# Side-chain swaps in a minibinder against a Variovorax OB-fold protein

The site on the ChsH2 C-terminal OB-fold domain-containing protein from Variovorax posed a mixed chemical problem. A binder had to cover nonpolar side chains, satisfy the backbone of an exposed strand edge and accommodate several arginines nearby.

Target sequence: MTSTPDAARSPRALFLAALAEGRLAYQFDHGAGRAVFPPQAVGPGGRPSELEWRTSRGEGTVHACTEVQRRDGAFNIALVDLDEGFRMMATVVDAAPGALRIGLRVAARIEPWNDAHRVVFGALA

Starting minibinder, 63 residues: QRERLLRQIERNLEKLFRIALRGNDTEERRAWYEFTVEEKMEEIESSDDEIEGVVDVQAAPDR

Modelled complex:
Amino acid sequence: MTSTPDAARSPRALFLAALAEGRLAYQFDHGAGRAVFPPQAVGPGGRPSELEWRTSRGEGTVHACTEVQRRDGAFNIALVDLDEGFRMMATVVDAAPGALRIGLRVAARIEPWNDAHRVVFGALA
Amino acid sequence: QRERLLRQIERNLEKLFRIALRGNDTEERRAWYEFTVEEKMEEIESSDDEIEGVVDVQAAPDR
């Protein structure tokens, strides 16, 4: 029995497929008039047919962050507000020491991760 | 001590989780962020790299 395509149809599966194509996907809910993330089957407007998939330009601003200090360098987790009006959790990479702060402008990068892809953010030049 | 620092990291991820949900707490959104927090904790816990400290969550006000 081959596996069903249910994973390919779920909002998360569609998001991950877009990452594999180099695209940071989000949704826009026409009923609510706002961006939606993480991807959902039914948005705040209450009807699935009102969700439109869109691709983010990947530019955003650090809204919140925390840092884990390790012997070989700091590791962080941040919330990034994308300019399209949605928020996501991700790691900021390649920031100079002390550069990670609320208000830092960042750009999405898509990189290989565990046989798939993930989003990280780097400082905008 | 490693165990105390790991608990602090988990509390910080939970703070970020709550900020990410900000007034729109649905089962789908919760599941997404719960999965993300679990992945990050496992990544940190499986690392051999010594944890030396944890910086508390810094966040902008919403609105």
């Amino acid at each position: 029995m081959t596996s069903t395509p249910d994973a390919a149809r779920s909002p998360r599966a569609l998001f991950l497929a877009a990452l594999a194509e180099g695209r940071l996907a989000y949704q826009f809910d026409h009923g609510a008039g706002r961006a939606v993330f993480p991807p959902q089957a039914v948005g705040p407007g209450g009807r699935p047919s009102e969700l439109e998939w869109r691709t983010s330009r990947g530019e955003g601003t650090v809204h919140a962050c925390t840092e884990v200090q390790r012997r070989d360098g700091a590791f962080n987790i941040a919330l990034v507000d994308l300019d399209e009006g949605f928020r996501m959790m991700a790691t900021v990479v390649d920031a100079a020491p002390g550069a990670l702060r609320i208000g830092l402008r960042v750009a999405a990068r898509i990189e290989p991760w565990n046989d798939a892809h993930r989003v990280v953010f780097g400082a905008l030049a | 001590q490693r165990e105390r620092l790991l608990r602090q990291i988990e509390r910080n991820l939970e703070k970020l989780f709550r900020i990410a949900l900000r007034g729109n707490d649905t089962e789908e959104r919760r599941a997404w962020y719960e999965f993300t927090v679990e992945e990050k904790m496992e990544e940190i816990e499986s690392s051999d790299d010594e944890i030396e400290g944890v910086v508390d969550v810094q966040a902008a006000p919403d609105r």

The binder laid two helices against the target and paired an extended segment with the strand edge. Each mutant carried swaps in the binder and was compared with the current lead, initially the starting design. Every structure and outcome described here was computed, and none came from a binding measurement.

## I9→Y + W32→K

The calculation disfavored I9→Y + W32→K. In helix 2, binder W32 had rested against target R12, F15, F37, P38 and P39. Lysine touched target P38 and Q40 and made a backbone hydrogen bond with R12, but left both phenylalanines. In helix 1, binder Y9 extended its reach from target V68 to F75 and I77. Losing the indole probably outweighed that gain, although neither swap was tested alone.

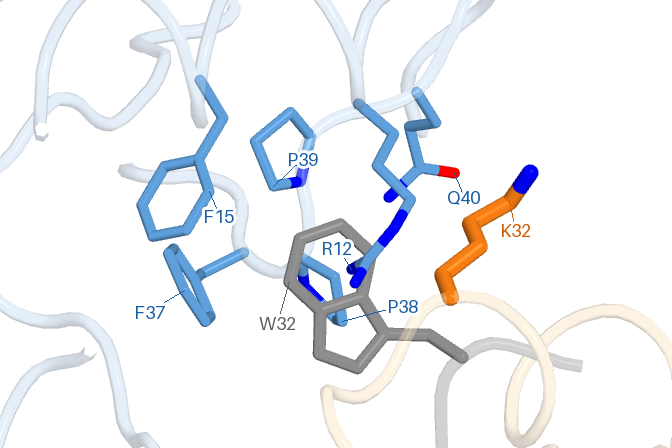
Binder W32→K, with the old side chain gray, the new one orange, and target R12, F15, F37, P38, P39 and Q40 blue. Throughout, dashed lines are the polar contacts of just the one model drawn; some don't hold up in repeat predictions, and the text doesn't count them.

## L13→D + I19→A

L13→D + I19→A was strongly disfavored. These helix 1 residues had packed against target I77 and L79, respectively. Aspartate found no lasting partner, and alanine kept only the backbone hydrogen bond to target R87. Removing nonpolar cover while placing a charge beside it was the likely cost.

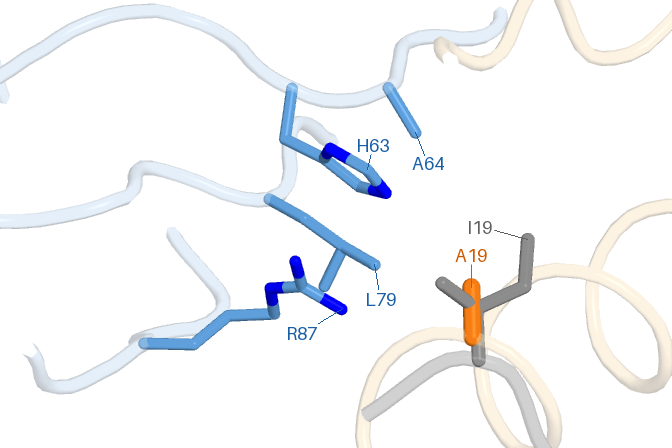
Binder I19→A near target H63, A64, L79 and R87.

## L16→Y + E50→D

The mutant L16→Y + E50→D was disfavored by a wide margin. Binder L16, in helix 1, had lain against target A64, I77 and L79; tyrosine exchanged I77 for T66 and M89, while binder Y33 lost its contact with that methionine. Binder loop residue D50 preserved the backbone hydrogen bond and salt bridge to target R71, which suggested that the bulkier ring was the greater problem.

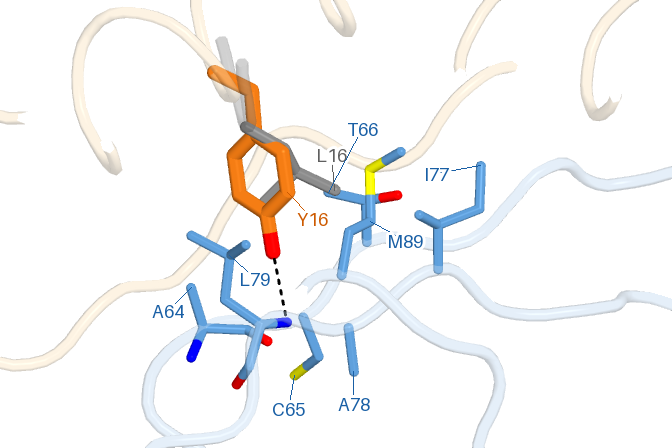
Binder L16→Y among target A64, T66, I77, L79 and M89.

## Y33→Q

On its own, Y33→Q was disfavored by the calculation. The helix 2 tyrosine had spanned target P38 and M89, whereas glutamine made no persistent contact. Binder R29 also lost its hold on target F37 and P38. A flexible amide appeared to be a poor substitute for a ring on this nonpolar surface.

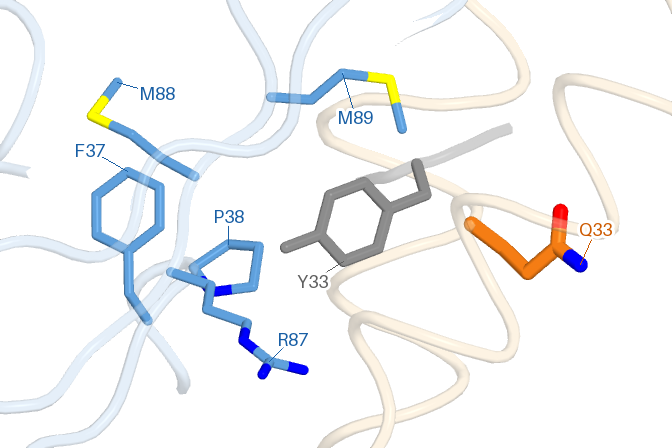
Binder Y33→Q beside target F37, P38, R87 and M89.

## L13→V + V57→L

The calculation disfavored L13→V + V57→L. Valine at binder position 13 only grazed target I77, and loop position 57 stayed at the fringe of target C65 and T66. Together with the aspartate mutant, this suggested that position 13 needed length as well as nonpolar character, though both tests included another swap.

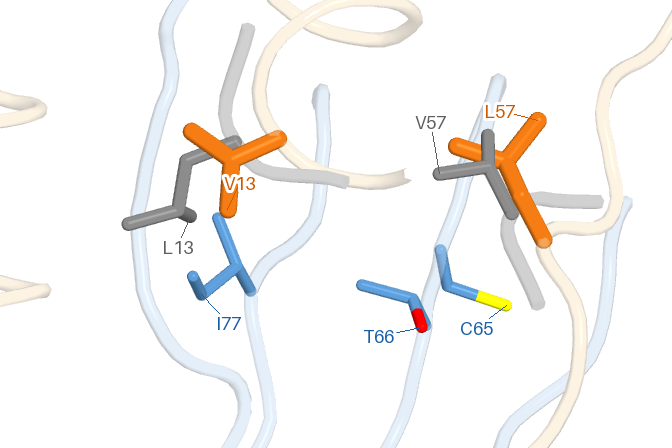
Binder L13→V + V57→L with target C65, T66 and I77.

## E43→R + D62→A

E43→R + D62→A was disfavored relative to the current lead. Binder E43, in helix 2, had leaned on target W113, and loop residue D62 had formed a hydrogen bond to target H63 and a salt bridge to R87. Neither replacement engaged the target steadily, so either loss could have mattered.

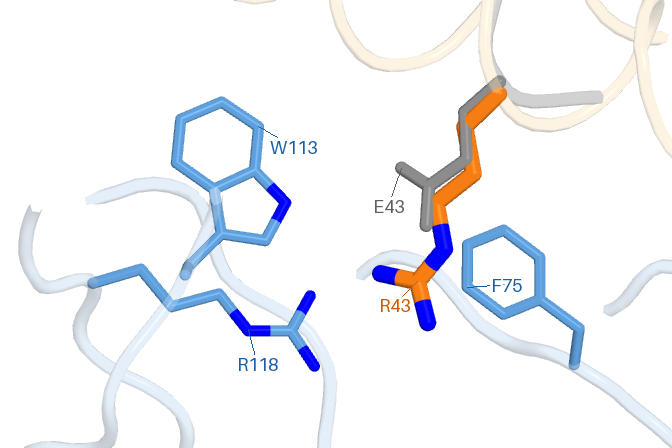
Binder E43→R near target F75, W113 and R118.

## V54→H + D56→M

The pair V54→H + D56→M was disfavored. Binder strand position 54 and loop position 56 only skimmed the target's strand edge, both before and after the swaps. The contacts did not explain the result.

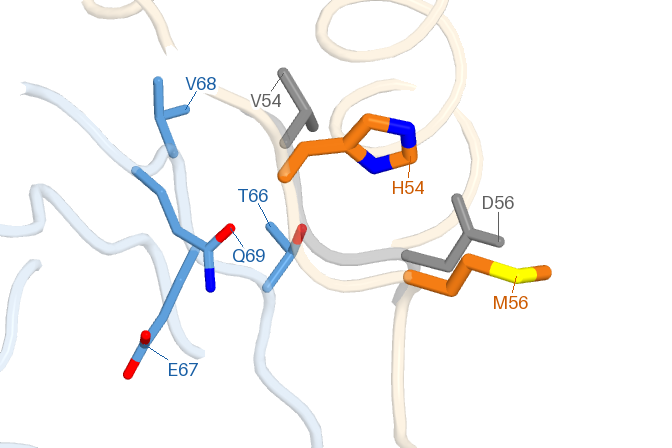
Binder V54→H + D56→M along target T66, E67, V68 and Q69.

## A20→G

The calculation disfavored A20→G. The methyl group of binder A20 had sat against target L79, and glycine left little of that contact. Glycine also tends to destabilize helices, so both packing and the stability of helix 1 may have suffered.

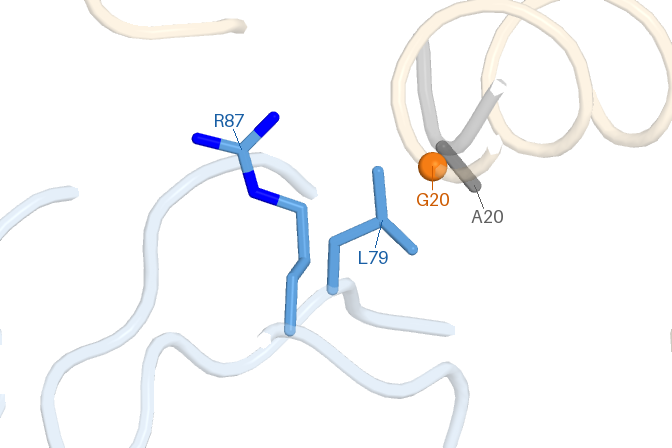
Binder A20→G beside target L79 and R87.

## R29→A + S47→D

R29→A + S47→D was favored by the calculation and became the current lead. In helix 2, alanine retained contact with target P38 but gave up Q40 and the hydrogen bond to the F37 backbone, which binder N24 now supplied. Binder loop residue D47 turned a marginal approach to target R70 into packing and a salt bridge. Either the new charge pair or the rearrangement around the smaller side chain could have helped.

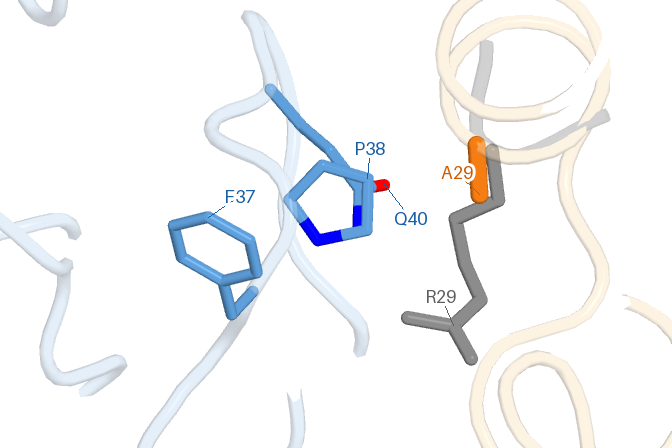
Binder R29→A near target F37, P38 and Q40.

## L16→D

The calculation strongly disfavored L16→D. Aspartate kept contact with target L79 but lost A64 and I77. Hydrogen bonds from binder N12 and V55 to target T66 disappeared, as did the salt bridge from binder E50 to target R71. Considered alongside the tyrosine mutant, this pointed to a patch suited to a medium-sized aliphatic group, where a carboxylate would be costly to strip of water.

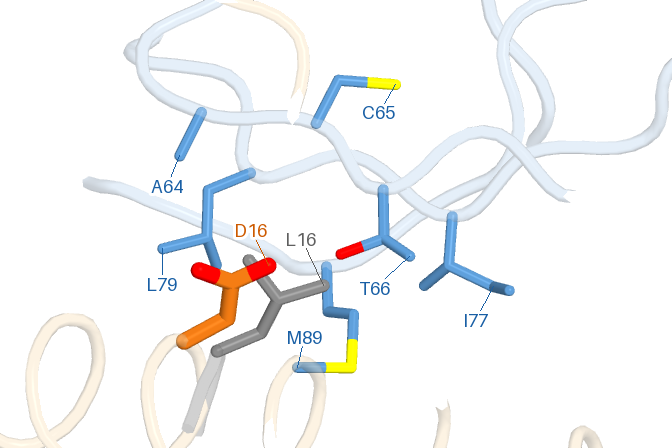
Binder L16→D among target A64, T66, I77, L79 and M89.

## A29→V + A60→L

A29→V + A60→L was disfavored. Valine added contact with target Q40, while binder T26 lost its hydrogen bond to that residue. Binder loop residue L60 kept its backbone bonds to target H63 and added packing against H63 and I102. The extra bulk brought no net benefit, perhaps because it displaced a polar interaction.

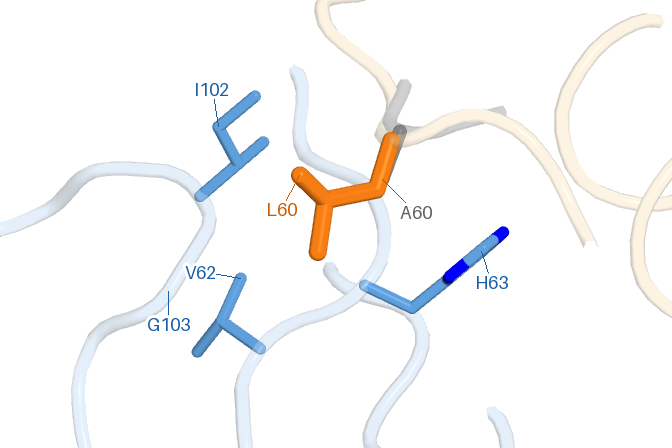
Binder A60→L beside target V62, H63, I102 and G103.

## Q58→V

Q58→V was neither favored nor disfavored, and the current lead was retained. This binder loop position kept its main-chain hydrogen bond with target C65 and gained contact with I102, while binder D49 lost packing against target R71. An interaction made through the backbone plausibly explained the tolerance.

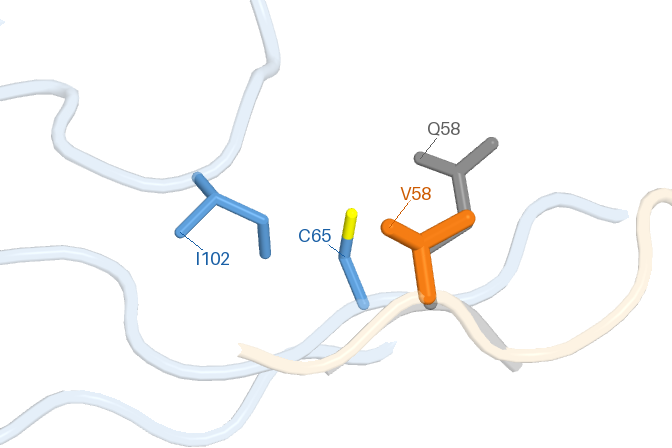
Binder Q58→V with target C65 and I102.

## G23→K

The calculation favored G23→K, and the swap was carried forward. At the end of helix 1, glycine had made a backbone hydrogen bond to target R34; lysine instead lay against target R87, despite their like charges. Binder Y33 gained a hydrogen bond to that arginine's backbone, and binder D49 a salt bridge to target R71. These gains, perhaps with lysine's greater helix propensity, apparently outweighed the repulsion.

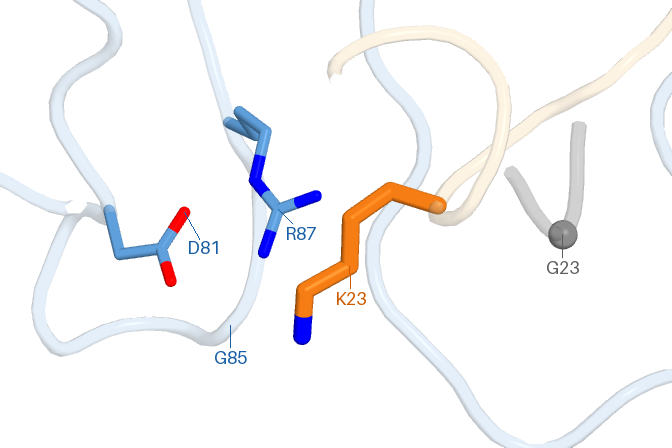
Binder G23→K near target D81, G85 and R87.

## K40→Y + E50→P

K40→Y + E50→P was favored and replaced the current lead. Binder K40, in helix 2, had by then only brushed target T91. Tyrosine packed against target F75, I77, M89 and A90 and hydrogen-bonded to the T91 backbone, as suits a nonpolar ring with a polar tip. Nearby, binder V37 reached target M89, and binder E43 gained contact with target F75 and a salt bridge to R118.

Proline surrendered the backbone hydrogen bond and salt bridge to target R71, and binder D49 lost its bridge there too. Tyrosine therefore seemed the likelier source of the gain, but no mutant separated the swaps.

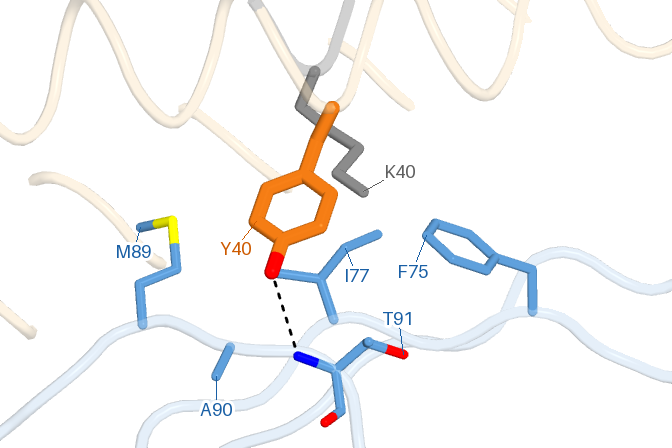
Binder K40→Y among target F75, I77, M89, A90 and T91.

## K23→G + D49→G

The calculation disfavored K23→G + D49→G. Binder position 23 returned from target R87 to its backbone bond with R34, undoing a favored swap. In the binder loop, G49 kept a backbone bond to target R70 but lost the packing there and the hydrogen bond to the D72 backbone. Relief of the repulsion from target D72 apparently did not compensate.

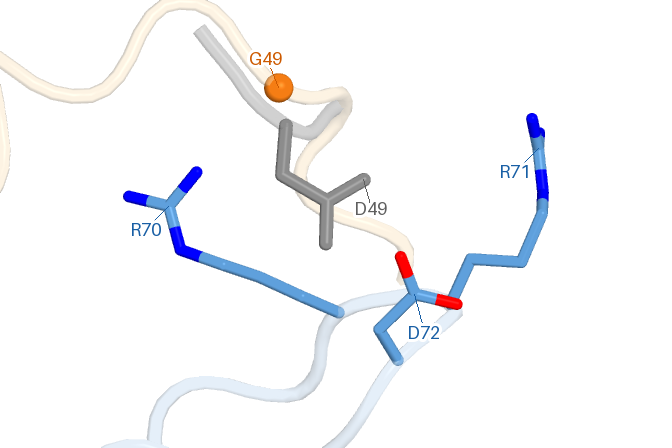
Binder D49→G beside target R70, R71 and D72.

## I51→T + V57→F

I51→T + V57→F was disfavored. Binder loop residue T51 still touched target V68, and binder F57 remained peripheral. Binder E43 lost its salt bridge to target R118, and binder I44 and D49 lost backbone bonds to target R70. A smaller, more polar residue at position 51 may have loosened this region, although the phenylalanine could also have contributed.

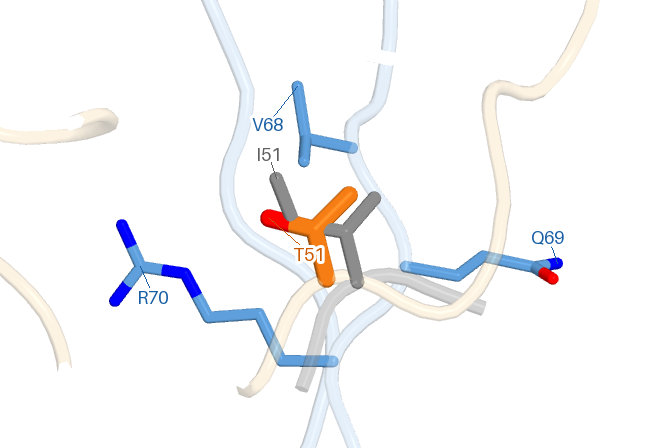
Binder I51→T near target V68, Q69 and R70.

## R29→A + S47→D + G23→K + K40→Y + E50→P

The best design combined these five swaps. The calculation strongly favored it over the starting design, and its interface was predicted with confidence.

Final sequence: QRERLLRQIERNLEKLFRIALRKNDTEEARAWYEFTVEEYMEEIESDDDPIEGVVDVQAAPDR

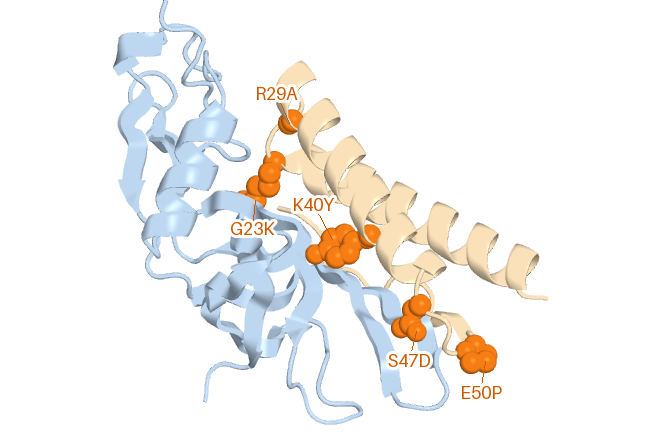
The final complex, with the target pale blue, the binder pale orange and side chains that differ from the start as orange spheres.

The predictions favored an aliphatic face on helix 1, with binder L13, L16, I19 and A20 covering target A64, I77 and L79. On helix 2 they favored aromatic rings: binder W32 against target F15 and F37, binder Y33 across target P38 and M89, and binder Y40 among target F75, I77 and M89. Around this core, the preferred design had lysine at binder position 23, alanine at 29, and acids at 43, 47 and 62 facing target R118, R70 and R87, respectively. Binder positions 52, 53, 55, 58 and 60 held the strand edge through their backbones, and position 58 accepted either glutamine or valine.

For predicted binding, the changes to avoid were placing charge on the aliphatic face, shortening or crowding its side chains, and replacing the aromatic rings with flexible polar groups. Mutants with added bulk at peripheral binder positions 54, 56, 57 and 60 were also disfavored. Single swaps supported the preferences at positions 16, 20, 23, 33 and 58; the others were inferred from paired swaps and modelled contacts.